# Designing a minibinder against an AsnC family regulator

The target is an AsnC family transcriptional regulator from the Brucella/Ochrobactrum group, and the sequence used here may be a single domain of it. The binding site spans a stretch of beta strand, the neighbouring loops and the start of a helix.

Target sequence: MKPVFLQLQCTPGKTYEVADTLFQREIVSELYSTSGEFDLLAKIYIAEDQDIGKFIAKNVLDIPHIVRSLTTLTFTAF

Starting minibinder, 82 residues: SPNVAELEEYLGELKEYAELNKELKQFYQVLEAMYDFDVNMLNAAKAAGDTKAIKQAEADLQSDIGIVAQIIELAKVIVRNQ

Co-folded model of the target and the binder:
């Protein structure tokens, strides 16, 4: 399994609703509120043989109030 | 949008490398999902007549193009060393 990091920008005033939905879906291992352009940083473990894009589209990006998304894959943990 | 067309072209190039390497396939899958989301946001912004949202979505597409181009350069190195 590899971690995938996902940054989300939410509609103003809706960040905790998005965060609550993510938490209730039990798909994030860690979830943080962040400063800057994005509002949330999520760490998600996805099986190496899964289609990562389809997983994110189906389980994260269909949540209302997400206006921007940036997903980061990792190569190596140091 | 010219950014949409350019991004599709770059994604098509990356897809060829993705068929040769499992890790590049994962990058392709992620970048394809980002493309789909950013195109959907651009289309929604245009439908709403939201000029600020259109400008942001076009900037996100330009950022996507830069990312895919960088991954293609990495892909060339990875495949060469296989």
């Amino acid at each position: 399994m590899k971690p995938v990091f996902l940054q989300l920008q939410c509609t103003p005033g809706k960040t905790y609703e998005v965060a609550d939905t993510l938490f209730q879906r039990e798909i994030v291992s860690e979830l943080y509120s962040t400063s800057g352009e994005f509002d949330l940083l999520a760490k998600i473990y996805i099986a190496e043989d899964q289609d990562i894009g389809k997983f994110i589209a189906k389980n994260v990006l269909d949540i209302p109030h997400i206006v921007r998304s940036l997903t980061t894959l990792t190569f190596t943990a140091f | 949008s010219p950014n949409v067309a350019e991004l599709e072209e770059y994604l098509g190039e990356l897809k060829e490398y993705a068929e040769l390497n499992k890790e590049l396939k994962q990058f392709y899958q992620v970048l394809e999902a980002m493309y789909d989301f950013d195109v959907n946001m651009l289309n929604a912004a245009k439908a709403a007549g939201d000029t600020k949202a259109i400008k942001q979505a076009e900037a996100d597409l330009q950022s996507d193009i830069g990312i895919v181009a960088q991954i293609i350069e990495l892909a060339k190195v990875i495949v060469r060393n296989q």

All structures here are modelled, and every statement about binding is a prediction drawn from those models rather than a measurement.

The starting binder meets the target through its helices 2 and 3. Helix 2 supplies most of the contacts, from E23 to M41, while helix 3 reaches target R68 and F75. Each round mutates the current lead, which is replaced only when a variant ranks better.

## The surface around target I52, L73 and F75

Round 1 makes V30->K, which ranks worse than the starting design. Binder V30, on helix 2, nestles against target I52, T71 and L73. The variant cannot be placed reliably, so its contacts are unknown, but a long, charged side chain probably suits this largely nonpolar spot poorly.

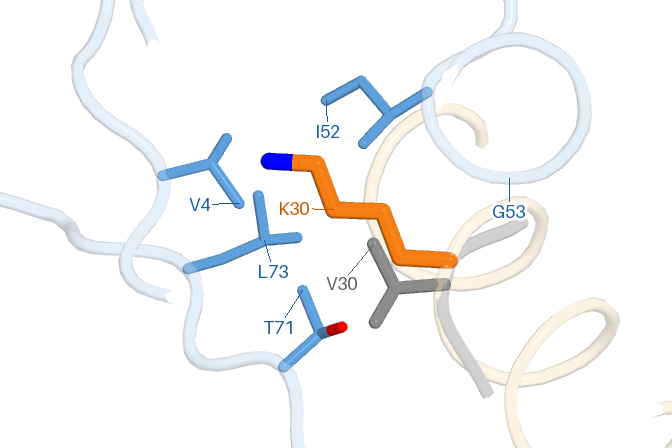
V30->K laid onto the earlier design's pose, with the old side chain in gray, the new one in orange and target residues, including I52, T71 and L73, in blue. Here and below, any dashes link polar atoms that lie close in one sampled model; only those that persist from model to model count as bonds in the text.

In round 2, Q26->N/L74->I is predicted to be neutral. Binder residue 26, on helix 2, still touches target I52, and residue 74, on helix 3, still touches target F75. Both substitutions conserve chemistry as well as contacts, and the starting design remains the current lead.

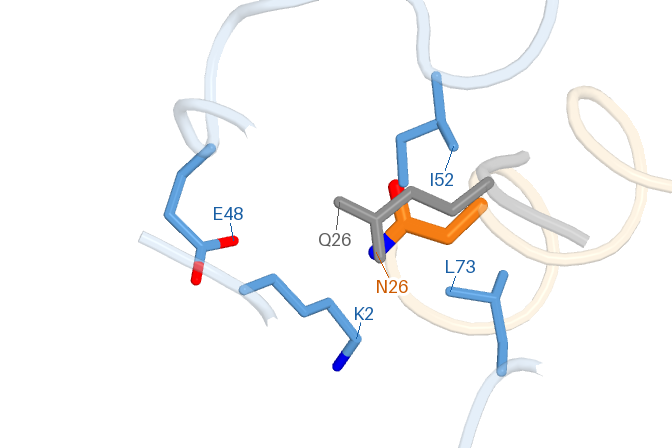
Q26->N beside target K2, E48, I52 and L73.

With F27->H in round 3, the modelled interface improves. The phenylalanine on helix 2 lies against target L73 and F75. Histidine keeps these contacts, touches target T74 and forms a hydrogen bond to its backbone. Elsewhere, binder E23 gains a bond to the backbone of target T76, and binder M34 reaches target T71. A flat ring that can also hydrogen bond seems to suit a loop offering both nonpolar side chains and accessible backbone. H27 is carried forward.

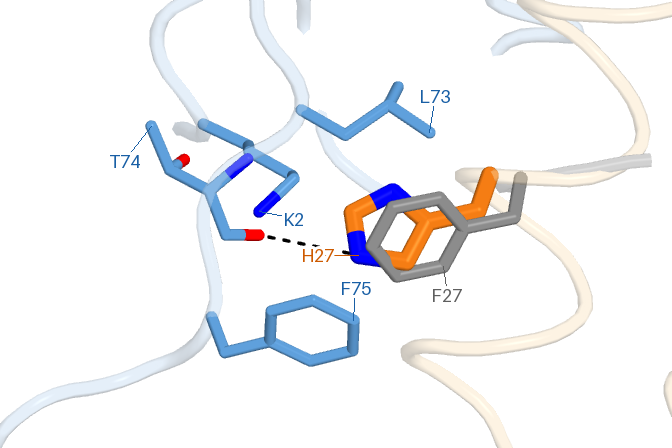
F27->H beside target L73, T74 and F75.

Round 4 tests I71->F, and the variant scores below the current lead. Binder I71, on helix 3, touches target L73 and F75. The model gives no dependable arrangement for the mutant, so crowding by the larger, rigid ring is only a possible explanation. Isoleucine stays.

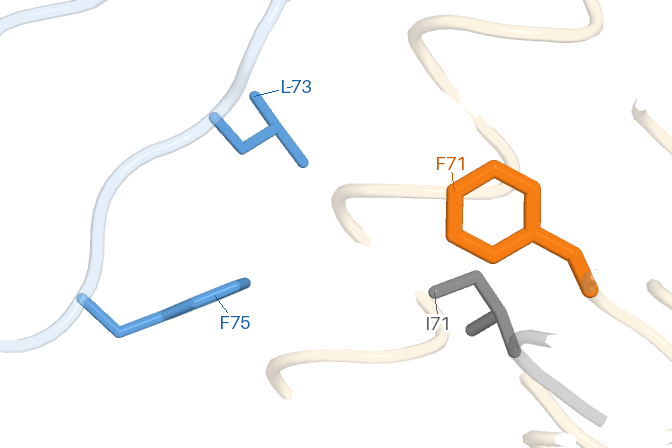
I71->F beside target L73 and F75.

## The middle of helix 2

Round 5 introduces M34->Q, and computed binding goes up sharply. The methionine rests against target S69 and T71, whereas glutamine hydrogen bonds to the backbone of S69 and touches target L70. Binder Q26 also reaches target L73, although binder L31 loses that contact and binder E23 and H27 lose their bonds to the target backbone. The likely advantage is that an amide can satisfy backbone groups on the target strand, which methionine can do little more than cover. Q34 joins the current lead.

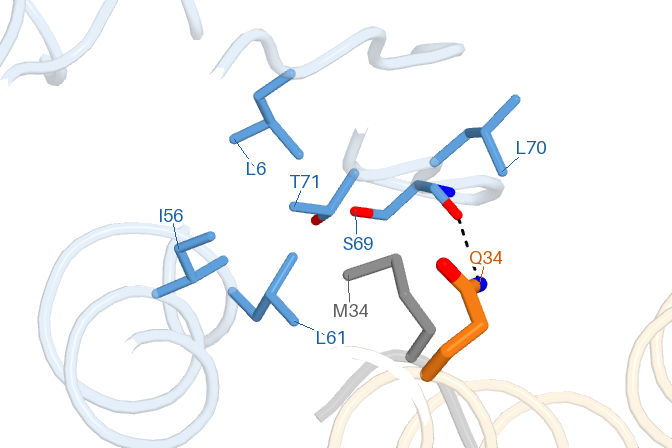
M34->Q with target residues including L61, S69, L70 and T71.

In round 6, L31->Q is predicted to be beneficial and is kept. Neither side chain makes a persistent contact with the target at this stage. The only new feature is that binder E32 comes close to target D51, a pairing of like charges, so the contacts do not explain the gain.

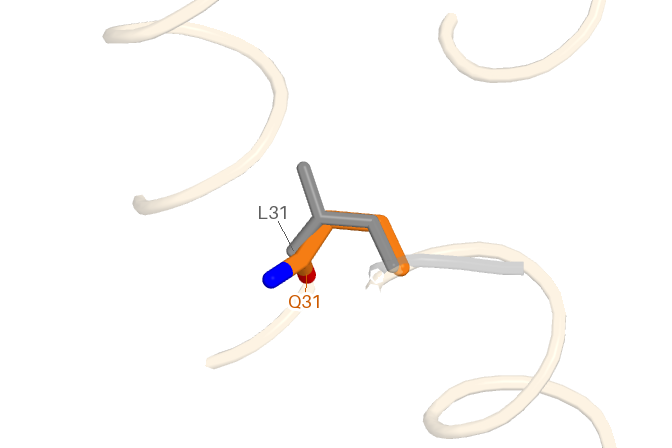
L31->Q, with no target residue close enough to be drawn.

Round 7, Q29->K, ranks far worse. Binder Q29 touches target D51 and hydrogen bonds to the backbone of target I52. Lysine stays against D51 and forms a salt bridge with it, but gives up the backbone bond. Other contacts shift too: binder K22 loses its salt bridge to target E48 and binder Q26 leaves target L73, while binder E23 and H27 regain polar contacts. A neutral amide may fit the start of this target helix better than a charge does, and a new salt bridge evidently need not mean a better design. Q29 stays.

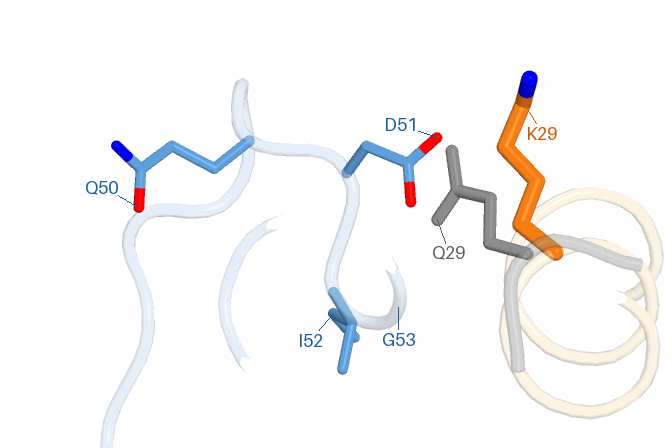
Q29->K beside target Q50, D51, I52 and G53.

## Helix 3 and the contacts with target L70 and F75

Round 8 combines S63->R/L74->R, and the pair scores above the current lead. Just before the change, neither helix 3 position holds a lasting contact with the target. Afterwards R63 lies against target L70, despite the nearby positive charge of target R68, and R74 lies against target F75. Arginine is long enough to bridge a gap and can lay its chain or flat tip on a nonpolar surface, which may be what helps here.

Helix 2 adjusts as well. Among other shifts, binder Q26 and H27 gain hydrogen bonds to target E48 and the T74 backbone, respectively, while binder Q29 loses its backbone bond. Both arginines are carried forward, though this round cannot divide the credit between them.

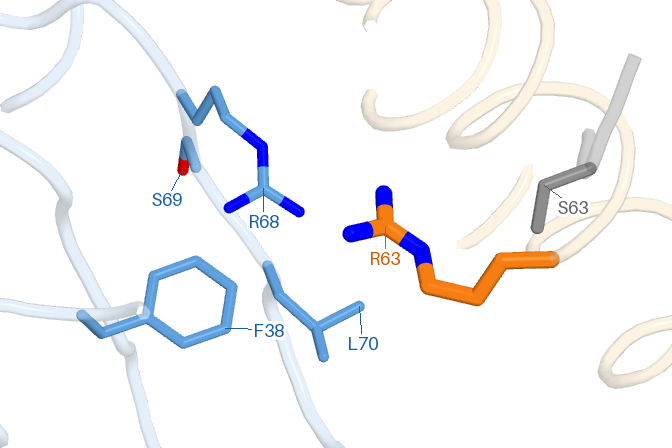
S63->R beside target F38, R68, S69 and L70.

When round 9 makes R63->V, the modelled interface deteriorates. Valine removes the like-charge pairing with target R68, but also loses target L70 and finds no other partner. Binder Q26 loses its bond to target E48, and binder I78 its contact with target F75. The reach of arginine appears to be worth more than any repulsion it brings.

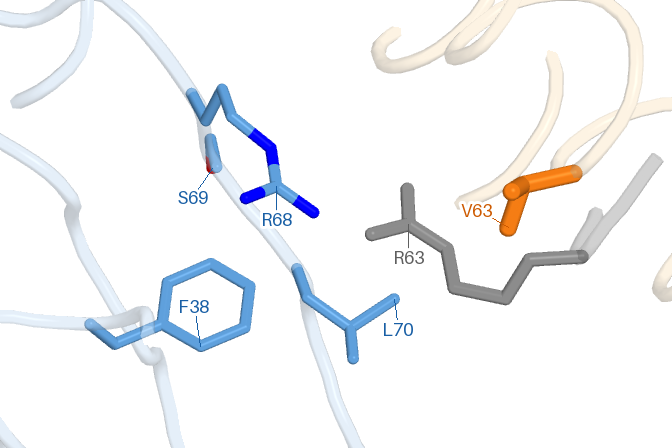
R63->V beside target F38, R68, S69 and L70.

Round 10 tries L24->F, which is predicted to be deleterious. Binder L24, on helix 2, only grazes target F75. Phenylalanine makes fuller contact, but binder I78 loses its own contact with that ring. The larger side chain may simply displace a better placed neighbour, and leucine is retained.

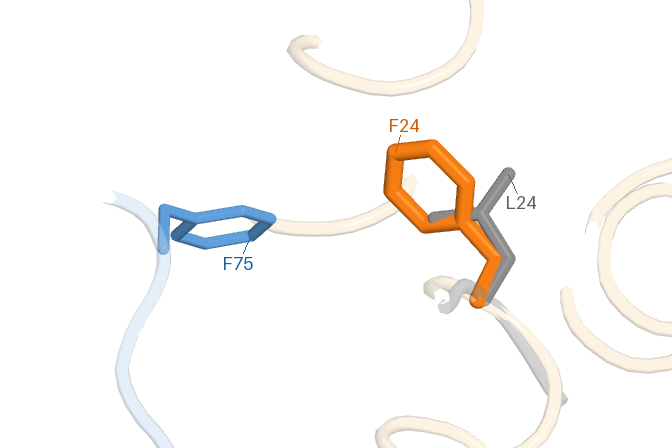
L24->F beside target F75.

## The strand around target R68 and the polar rim

In round 11, Q56->N leaves computed binding about the same. The shorter amide on helix 3 still touches target R68. Binder Q29 recovers its bond to the backbone of target I52, and binder R63 is no longer close to the charge of R68, yet these shifts bring no net benefit. The current lead is unchanged.

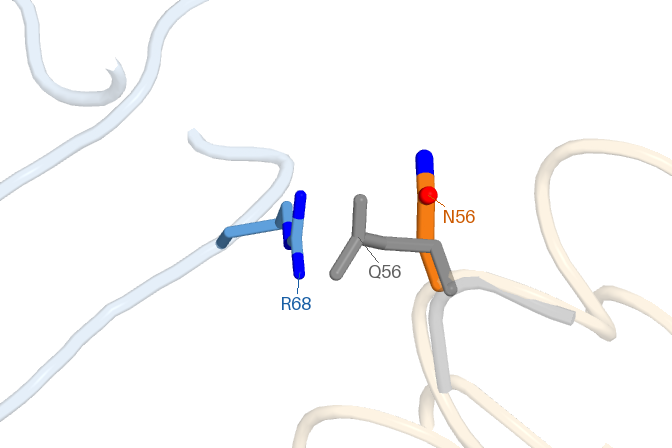
Q56->N beside target R68.

Round 12 pairs Q34->L/D60->E, and the variant scores far below the current lead. Binder Q34 by now hydrogen bonds to the backbone of target S69 and T71 and touches target L70. Leucine has no polar group for such bonds and merely touches S69. On helix 3, E60 preserves the salt bridge that D60 makes with target R68, and binder E23 gains contacts with target T76. Loss of the amide is the likelier cause, in line with round 5, but the longer acid at position 60 cannot be ruled out.

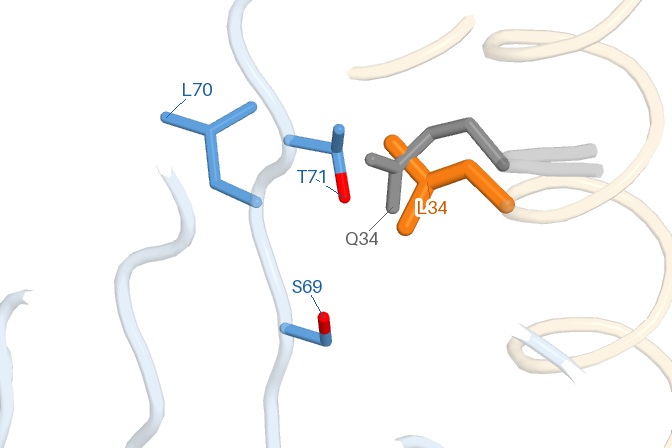
Q34->L beside target S69, L70 and T71.

Q26->E, in round 13, is predicted to be neutral and is not adopted. The side chain stays against target I52 and trades a hydrogen bond with target E48 for a salt bridge with target K2. Binder K22 now pairs with E48, and binder Q29 regains its backbone bond. With both an acid and a base nearby, this rim seems to accept several polar arrangements.

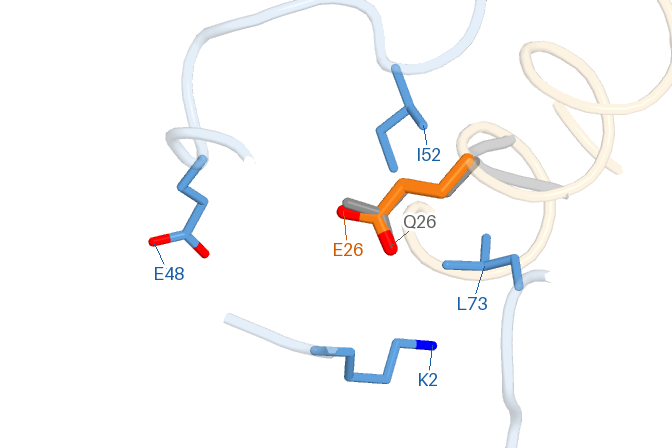
Q26->E beside target K2, E48, I52 and L73.

Round 14 makes Q62->K, which ranks about level with the current lead. Neither residue at this helix 3 position engages the target, consistent with the added charge having little effect. Q62 remains.

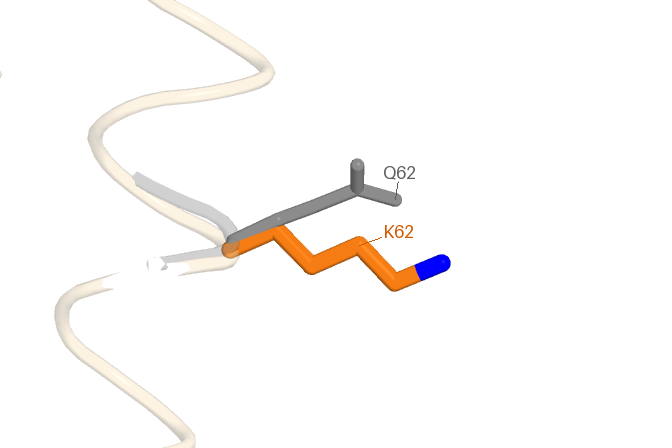
Q62->K, with no target residue near enough to be shown.

With D60->F in round 15, computed binding goes down steeply. Phenylalanine can lie against target R68, but cannot reproduce the aspartate's salt bridge. Binder R63 also leaves target L70 and pairs with target E37, and new hydrogen bonds from binder E23 to target T76 do not compensate. The acid probably serves both to pair with R68 and to offset positive charge where the binder's own arginine approaches.

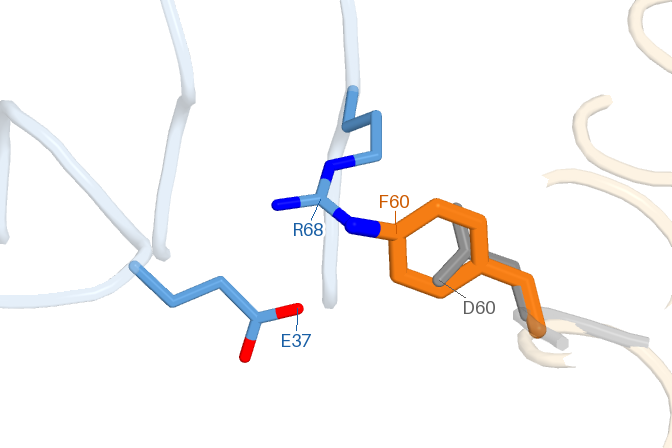
D60->F beside target E37 and R68.

Round 16 tests R63->K, and the variant ranks worse. Lysine remains near the like charge of target R68 and gains a salt bridge with target E37, but loses the contact with target L70. Taken with the valine result, this suggests that positive charge alone is insufficient and that arginine is favored for the way it reaches L70.

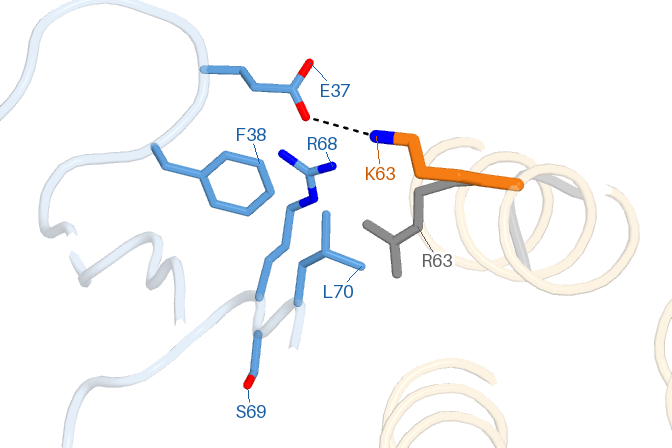
R63->K with target residues including E37, R68 and L70.

In round 17, R63->N/R74->M is predicted to be deleterious. Neither replacement keeps a steady hold on the target, so the arginines' contacts with target L70 and F75 disappear. Binder Q29 regains its backbone bond and binder F37 reaches target I66, without making up the difference. The result fits the other substitutions of R63, but leaves the contribution of position 74 unresolved. Both arginines stay.

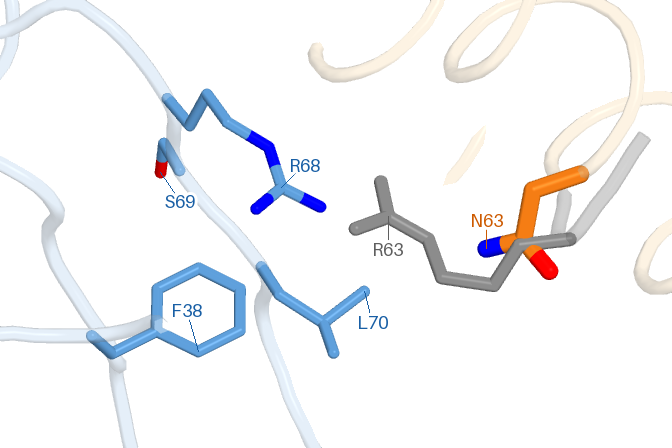
R63->N beside target F38, R68, S69 and L70.

## The patch at target L61 and the binder's outer surface

Round 18 introduces F37->W, which scores about the same as the current lead. Binder F37, on helix 2, touches target L61, R68 and S69. Tryptophan keeps L61 and S69 and exchanges R68 for target I66. The patch seems to accommodate either aromatic side chain, and phenylalanine is retained.

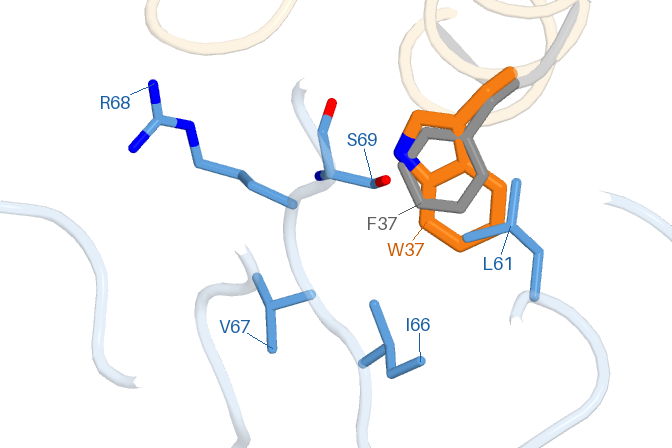
F37->W with target residues including L61, I66, R68 and S69.

In round 19, K76->E leaves the modelled interface essentially unchanged and is not carried forward. This helix 3 position has no lasting target contact with either charge, which probably explains why the reversal is tolerated.

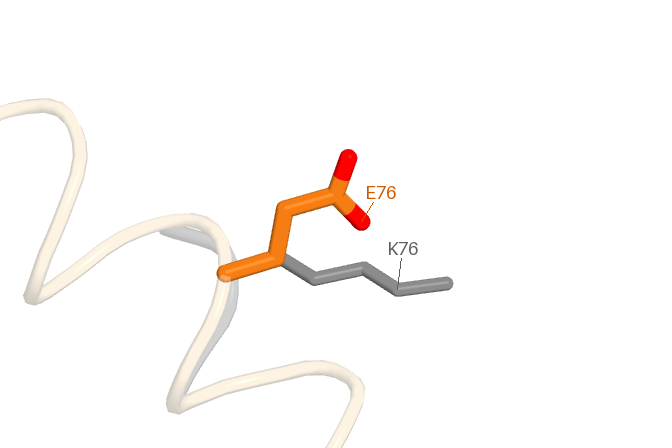
K76->E, with no target residue close enough to appear.

## The interface as a whole

The best design is the lead established in round 8, which carries F27->H/L31->Q/M34->Q/S63->R/L74->R. It ranks far better than the start, and its interface is predicted with confidence.

Final sequence: SPNVAELEEYLGELKEYAELNKELKQHYQVQEAQYDFDVNMLNAAKAAGDTKAIKQAEADLQRDIGIVAQIIERAKVIVRNQ

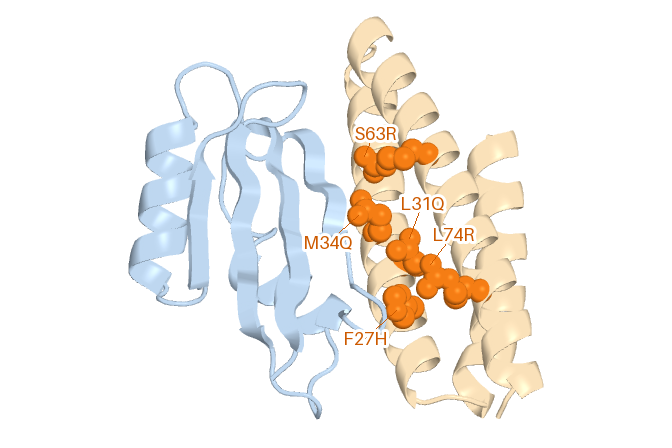
The whole final complex, with the target in pale blue, the binder in pale orange and side chains that differ from the start as orange spheres.

Against this target, the predictions favor a helix 2 that combines nonpolar packing with hydrogen bonds to the target backbone. Binder V30 provides a compact nonpolar contact with target I52, T71 and L73, and either phenylalanine or tryptophan at position 37 covers target L61. Glutamine at 34, the single mutation with the largest predicted gain, bonds to the backbone of target S69 and T71, and histidine at 27 does the same at target T74. Glutamine is also preferred over lysine at 29 and, for reasons the contacts do not reveal, over leucine at 31. Binder A33 and M41 touch target G53 and V67, but alternatives there are untested.

On helix 3, the predictions favor aspartate at 60 to pair with target R68 and arginine at 63 to reach target L70. Binder R74 and I78 cover target F75, although neither is tested alone. Positions 26 and 56 tolerate similar polar residues, and positions 62 and 76 tolerate changes of charge.

The changes to avoid, according to the models, are lysine at binder positions 29 or 30, a bulky ring at 24 or 71, and nonpolar replacements for the amide at 34 or the acid at 60. Across this site, a new salt bridge or a larger side chain has to be weighed against the contacts it displaces.